# A two-helix minibinder against an NMDAR2C subunit

The surface we are looking at is built from neighbouring helices and two loops. Exposed hydrophobic side chains run along one helix, charged residues flank them, and a phenylalanine sits in a loop at one end. It belongs to a Planctomycetota protein annotated as the N-methyl-D-aspartate receptor NMDAR2C subunit. None of the binders here was made or tested, so structures and binding effects alike are predictions.

Here is the target: MNLKEQWRRFWKAAGAKGDASGPWSDLSARYSEPHRAYHTLRHIAHCLEEFEPVRAEAKDPVAVEMAVWYHDAIYDTHRRDNEERSAVLAEGTATGAGLGPGLARRVGELIRVSTHKKSAAEPDARLFADIDLAILGQTPERFAEYERQVRQEYAWVAEPDFRIGRSKILETFLDRFSIYMTPVFQDKYEKQARLNLTASILVLKGGVV

And here is the starting binder, 65 residues long: SEESKEERKERMLKALKEMIKRIKKRIKITEEKLKKNNTENIRQNLKYLYEVLKEVEEMYKELKQ

The binder laid two helices across this surface. The first ran from the target's Val208 past Leu202 and Asp175 to Phe177, and the second came back past Lys191 and Leu195. In each round, mutations were made on the best design so far and judged against it.

## Arg22→Gln

We began in the binder's first helix, where Arg22 formed salt bridges with the target's Glu171 and Asp175. With glutamine there, predicted affinity was severely compromised, and the mutation was dropped.

No reliable bound arrangement emerged, so we had no new contacts to inspect. Glutamine can hydrogen bond, but it is shorter and uncharged, and this acidic pair probably needed a positive partner.

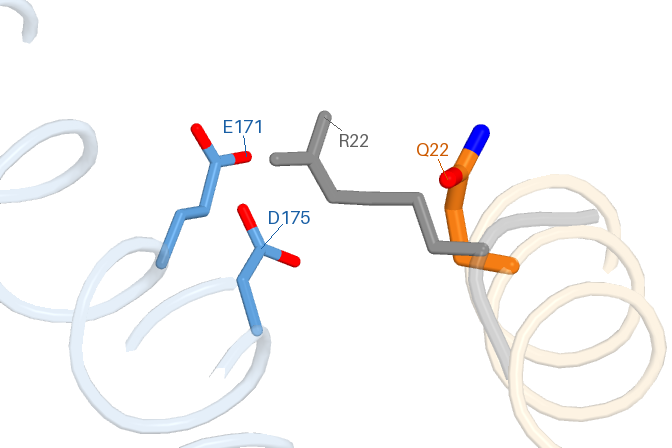
Arg22→Gln beside the target's Glu171 and Asp175, with the old side chain gray, the new one orange and target residues blue. Dashes in these pictures mark polar contacts in a single prediction; the text follows the consensus of the predictions, so the two can differ.

## Ile42→Leu

In the second helix, Ile42 rested against the target's Phe177. The leucine variant brought a predicted loss of affinity and was set aside.

Leucine still touched the ring, but farther off, the binder's Met12 left the target's Gly206 and its Glu18 lost a salt bridge to Lys205. Moving the side chain's branch point may have shifted how the binder sat.

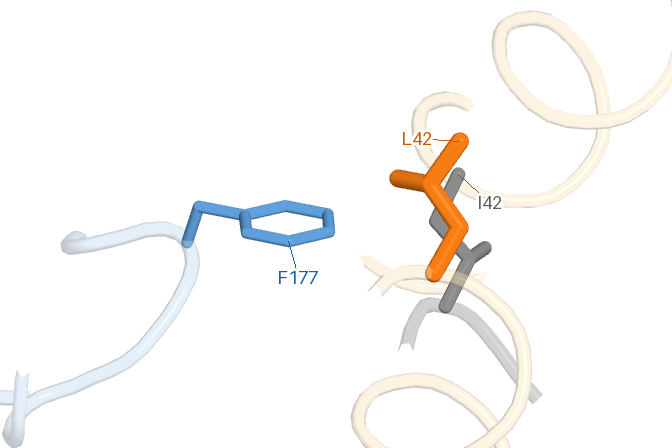
Ile42→Leu next to the target's Phe177.

## Glu18→Ala + Asn45→His + Glu51→Ser

The binder's Glu18 and Glu51 paired with the target's Lys205 and Lys191, respectively, while Asn45 lay against Phe177 and hydrogen bonded to its backbone. Together, these mutations decreased the modelled affinity and were not kept.

His45 preserved the asparagine's contacts and added the target's Ser178, but both salt bridges disappeared, and the binder's Ile42 came off Phe177. Lost charge pairing is a plausible cause, though we cannot single out one mutation.

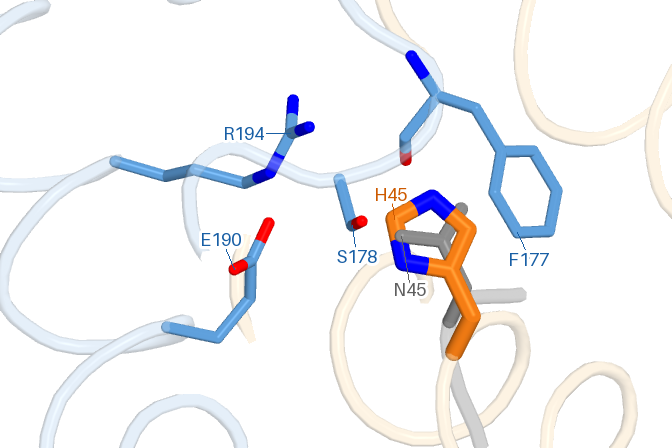
Asn45→His among the target's Phe177, Ser178, Glu190 and Arg194.

## Ala15→Glu + Arg22→Met + Arg26→Leu

Along the first helix, Ala15 touched the target's Lys205, Arg22 held the acidic pair, and Arg26 hydrogen bonded to the backbone of Asp175. Predicted binding after these mutations was far weaker, so the starting design stood.

Again, the binder found no dependable placement. Losing Arg22 might have been enough, given the glutamine result, so we learned little about the other two positions.

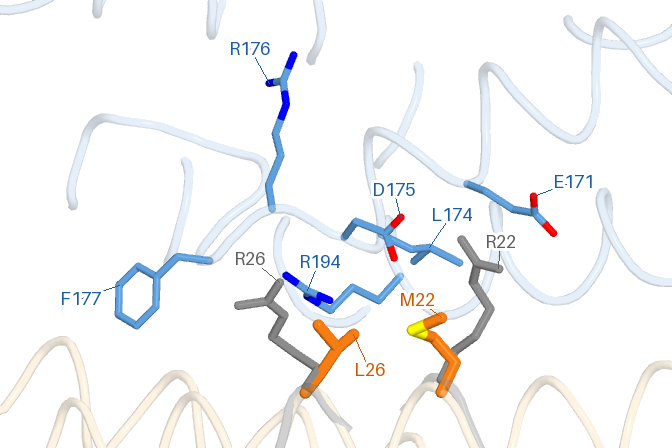
Arg26→Leu + Arg22→Met, laid onto the earlier design's pose, near the target's Glu171, Asp175 and Phe177.

## Ala15→Val

Next, Ala15, with its single methyl group against the target's Lys205, was changed alone. Valine rendered the binder much stickier in the prediction, and this became the best design so far.

Val15 reached the target's Leu202 as well as Lys205, probably filling hydrophobic space that alanine had left open. The binder's Tyr48 also gained a hydrogen bond to Asp187. Its Glu18 lost the salt bridge to Lys205, which suggests that this pair was dispensable.

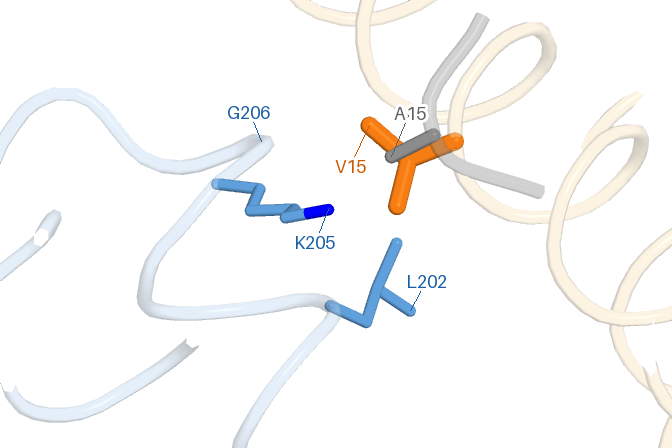
Ala15→Val beside the target's Leu202, Lys205 and Gly206.

## Arg8→Ala + Leu16→Met + Ile29→Arg

In the first helix, Arg8 leaned on the target's Val208 and Leu16 on Leu202, while Ile29 had no lasting partner. Carrying all three mutations, the binder was predicted to bind about as well as before, and they were left behind.

Ala8 only grazed the target's Gly206, Met16 stayed on Leu202, and Arg29 found nothing steady. A few second-helix contacts faded too. These positions seemed tolerant, although opposing effects could have cancelled.

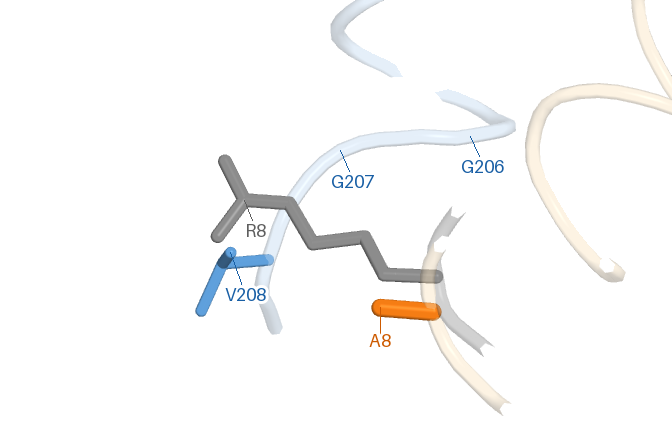
Arg8→Ala near the target's Gly206, Gly207 and Val208.

## Ile42→Thr

We returned to the binder's Ile42, still against the target's Phe177. With threonine, computed affinity was compromised, and isoleucine stayed.

Thr42 kept the contact, while the binder's Met19 slipped off Leu202 and its Arg11 gained a hydrogen bond to the backbone of Lys205. Threonine is branched like isoleucine, but smaller and polar. Taken with leucine, this suggests that both shape and hydrophobic bulk mattered here.

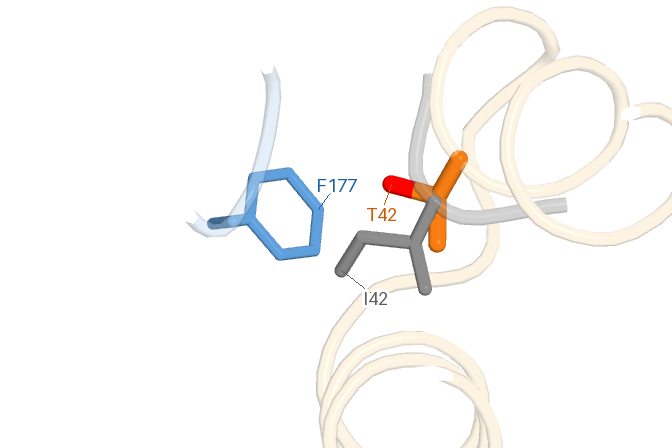
Ile42→Thr against the target's Phe177.

## Thr30→Val

Thr30, in the first helix, only brushed the target's Phe177. The valine variant showed a predicted affinity loss and was not retained.

Yet Val30 packed against the ring, and the binder's Arg26 added contact with Asp175. Swapping a hydroxyl for a methyl looks reasonable beside an aromatic group, and the contacts do not explain this result.

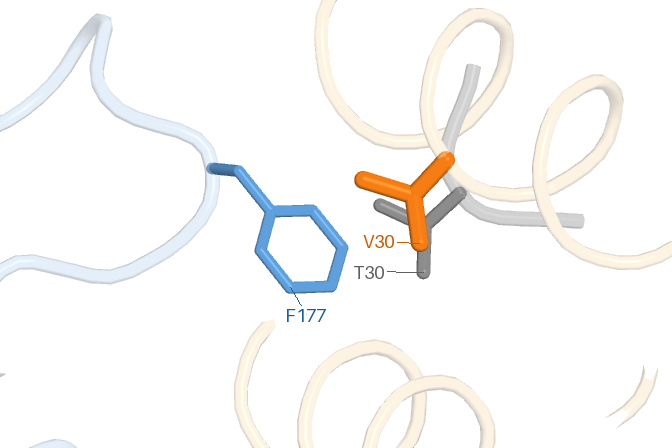
Thr30→Val beside the target's Phe177.

## Asn41→Arg

In the second helix, Asn41 just reached the target's Gln186. Changing it to arginine did not appreciably alter the modelled affinity, so we continued without it.

Arg41 lay against the target's Pro183, hydrogen bonded to Gln186 and formed a salt bridge with Asp187. Why no benefit? Such polar contacts may only repay the cost of shedding water and immobilizing a long side chain.

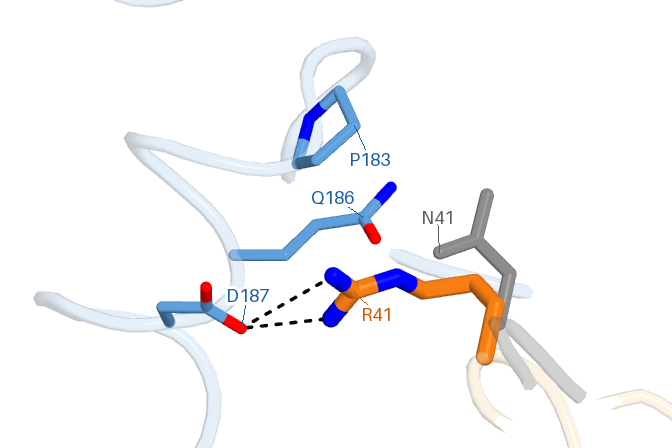
Asn41→Arg with the target's Pro183, Gln186 and Asp187.

## Arg26→His + Ile29→Arg + Asn41→Arg

Going into this round, the binder's Arg26 bonded to the backbone of the target's Asp175, Ile29 lacked a steady contact, and Asn41 skimmed Gln186. Binding after these mutations was predicted to be stronger, and all three were carried forward with Val15.

His26 packed against the target's Phe177 and hydrogen bonded to its backbone, while both new arginines made only glancing contacts. A compact ring that also hydrogen bonds could suit this loop, but histidine was never tried alone, so the credit belongs to the combination.

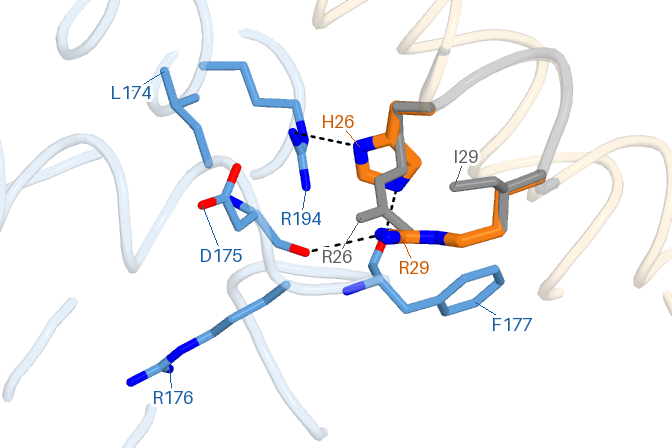
Arg26→His + Ile29→Arg near the target's Asp175, Arg176 and Phe177.

## Glu51→Tyr

Glu51, in the second helix, lay along the target's Lys191 and formed a salt bridge with it. Tyrosine left the binder less sticky in the model and was discarded.

Tyr51 touched the target's Lys191 and Leu195, but could offer no negative charge. The binder's Glu55 also lost its bridge to Lys191, and Arg22 its bridge to Glu171. The added packing apparently could not replace these charge pairs.

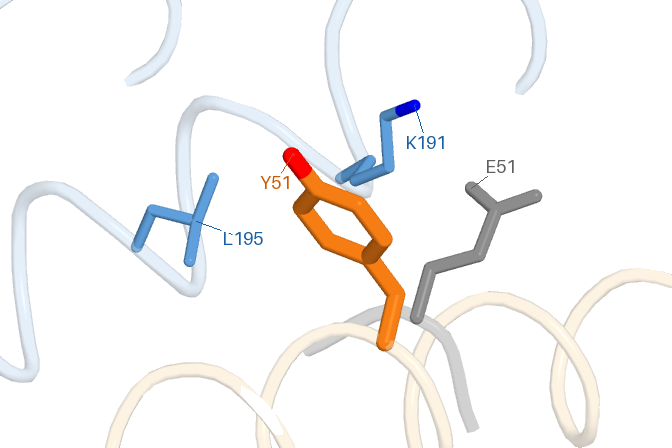
Glu51→Tyr beside the target's Lys191 and Leu195.

## Arg8→Asn + Arg11→Asn + Arg22→Pro

The binder's Arg8 touched the target's Val208, Arg11 hydrogen bonded to the backbone of Gly206, and Arg22 engaged Glu171 and Asp175. Carrying these mutations, the design was expected to be a much weaker binder, and it went no further.

Asn8 gained a backbone hydrogen bond at Val208, Asn11 merely touched Gly206, and Pro22 held nothing steadily. Proline removed the charge and can also disrupt a helix, making it the leading suspect, though it was not isolated.

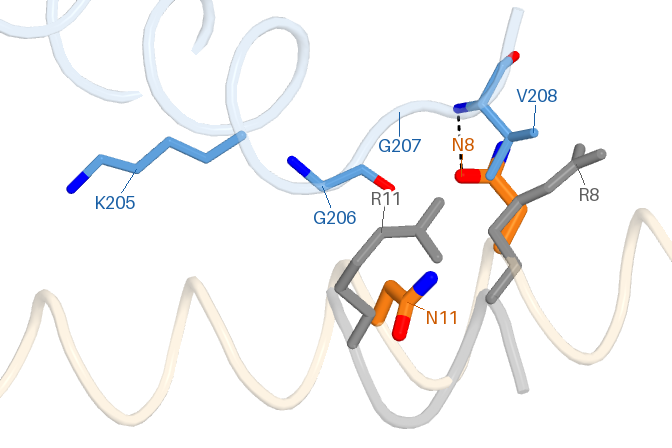
Arg11→Asn + Arg8→Asn along the target's Lys205, Gly206, Gly207 and Val208.

## Leu16→Glu + Glu51→Asp + Val52→Ile

The binder's Leu16 sat on the target's Leu202, Glu51 paired with Lys191, and Val52 nestled among Lys191, Arg194 and Leu195. Predicted affinity for this trio was badly compromised, and none was kept.

Glu16 hardly reached Leu202, Asp51 retained the salt bridge, and Ile52 traded Lys191 for Thr198. The binder's Met12 also left Leu202, and His26 let go of Phe177. Putting a charge against a hydrophobic patch was probably costly, but the other mutations may have contributed.

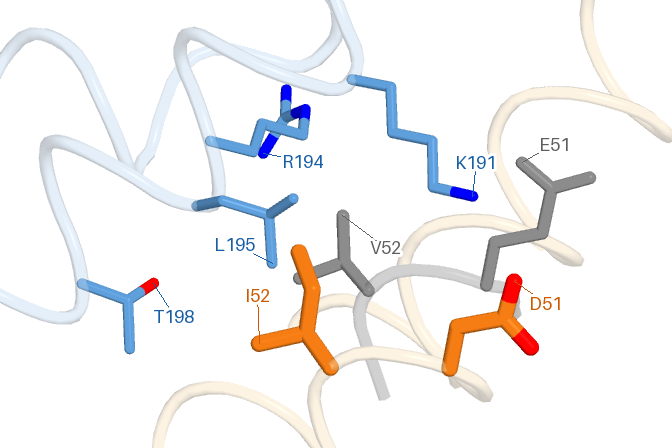
Val52→Ile + Glu51→Asp among the target's Lys191, Arg194, Leu195 and Thr198.

## Glu55→Ile

Glu55, in the second helix, formed a salt bridge with the target's Lys191 and touched Leu195. The isoleucine variant gave a loss in computed affinity, so glutamate remained.

Ile55 kept only the Leu195 contact. The binder's His26 gained backbone hydrogen bonds, but its Val52 left Lys191 and its Arg22 lost the bridge to Glu171. As at position 51, an acid seemed to serve better than added hydrophobic surface.

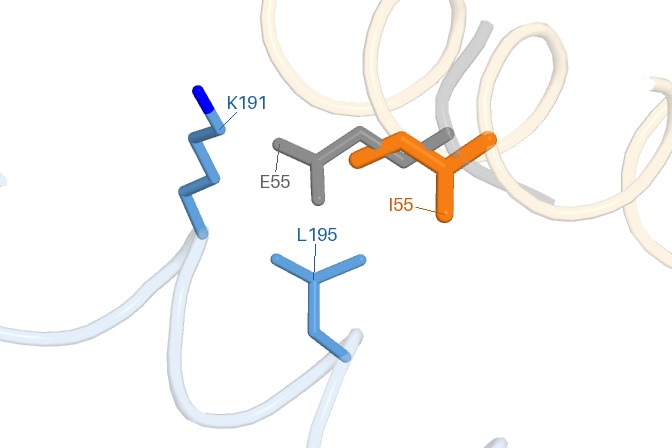
Glu55→Ile next to the target's Lys191 and Leu195.

## Thr30→Val

In the design containing His26, Arg29 and Arg41, the binder's Thr30 packed against the target's Phe177. Here, the change to valine increased the predicted affinity and was kept.

Val30 stayed on the ring. The binder's Tyr48 added packing against Asp187, while Asn45 lost its backbone hydrogen bond to Phe177. The same mutation had lowered predicted affinity earlier, so its surroundings evidently mattered. Perhaps His26, one helical turn away, made room for a nonpolar neighbour, though the contacts do not settle this.

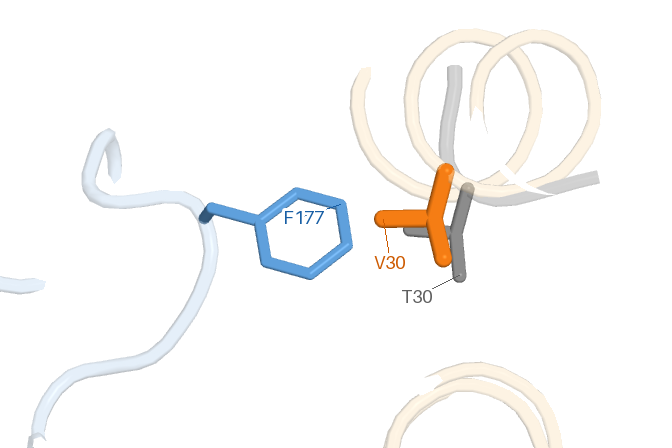
Thr30→Val against the target's Phe177.

## What this target wants

That variant was the best overall. It carried Ala15→Val + Arg26→His + Ile29→Arg + Thr30→Val + Asn41→Arg, had a confidently modelled interface, and was predicted to bind far better than the start.

Here is its sequence: SEESKEERKERMLKVLKEMIKRIKKHIKRVEEKLKKNNTERIRQNLKYLYEVLKEVEEMYKELKQ

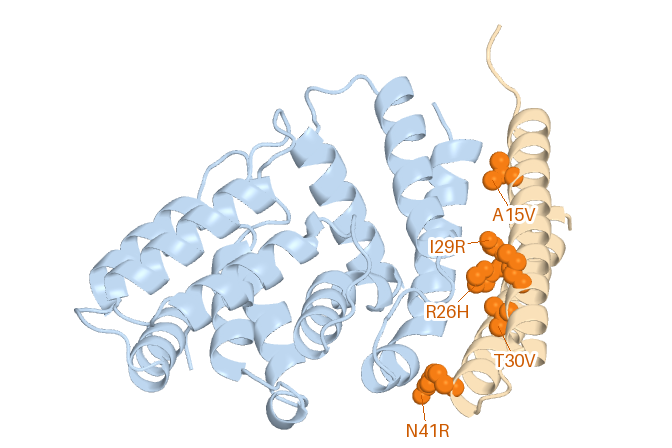
The final complex, with the target pale blue, the binder pale orange and side chains that differ from the start as orange spheres.

The predictions favor hydrophobic cover over the target's Thr198, Ile201 and Leu202, supplied by the binder's Met12, Val15, Leu16 and Met19, with valine at 15 the clearest single gain. The binder's Tyr48, Leu49, Val52 and Val56 continued that cover along the target's helix from Glu190 to Thr198.

On the flanks, they favor complementary charge: arginine at binder position 22 facing the target's Glu171 and Asp175, and glutamates at 51 and 55 facing Lys191. Around the target's Phe177, they favor isoleucine at 42, with valine at 30 only in the company of His26, Arg29 and Arg41.

They argue against removing those charge pairs, against leucine or threonine at 42 and, less certainly, against a charge at 16. Extra contacts alone did not ensure stronger predicted binding, so each mutation is best judged alongside its neighbours.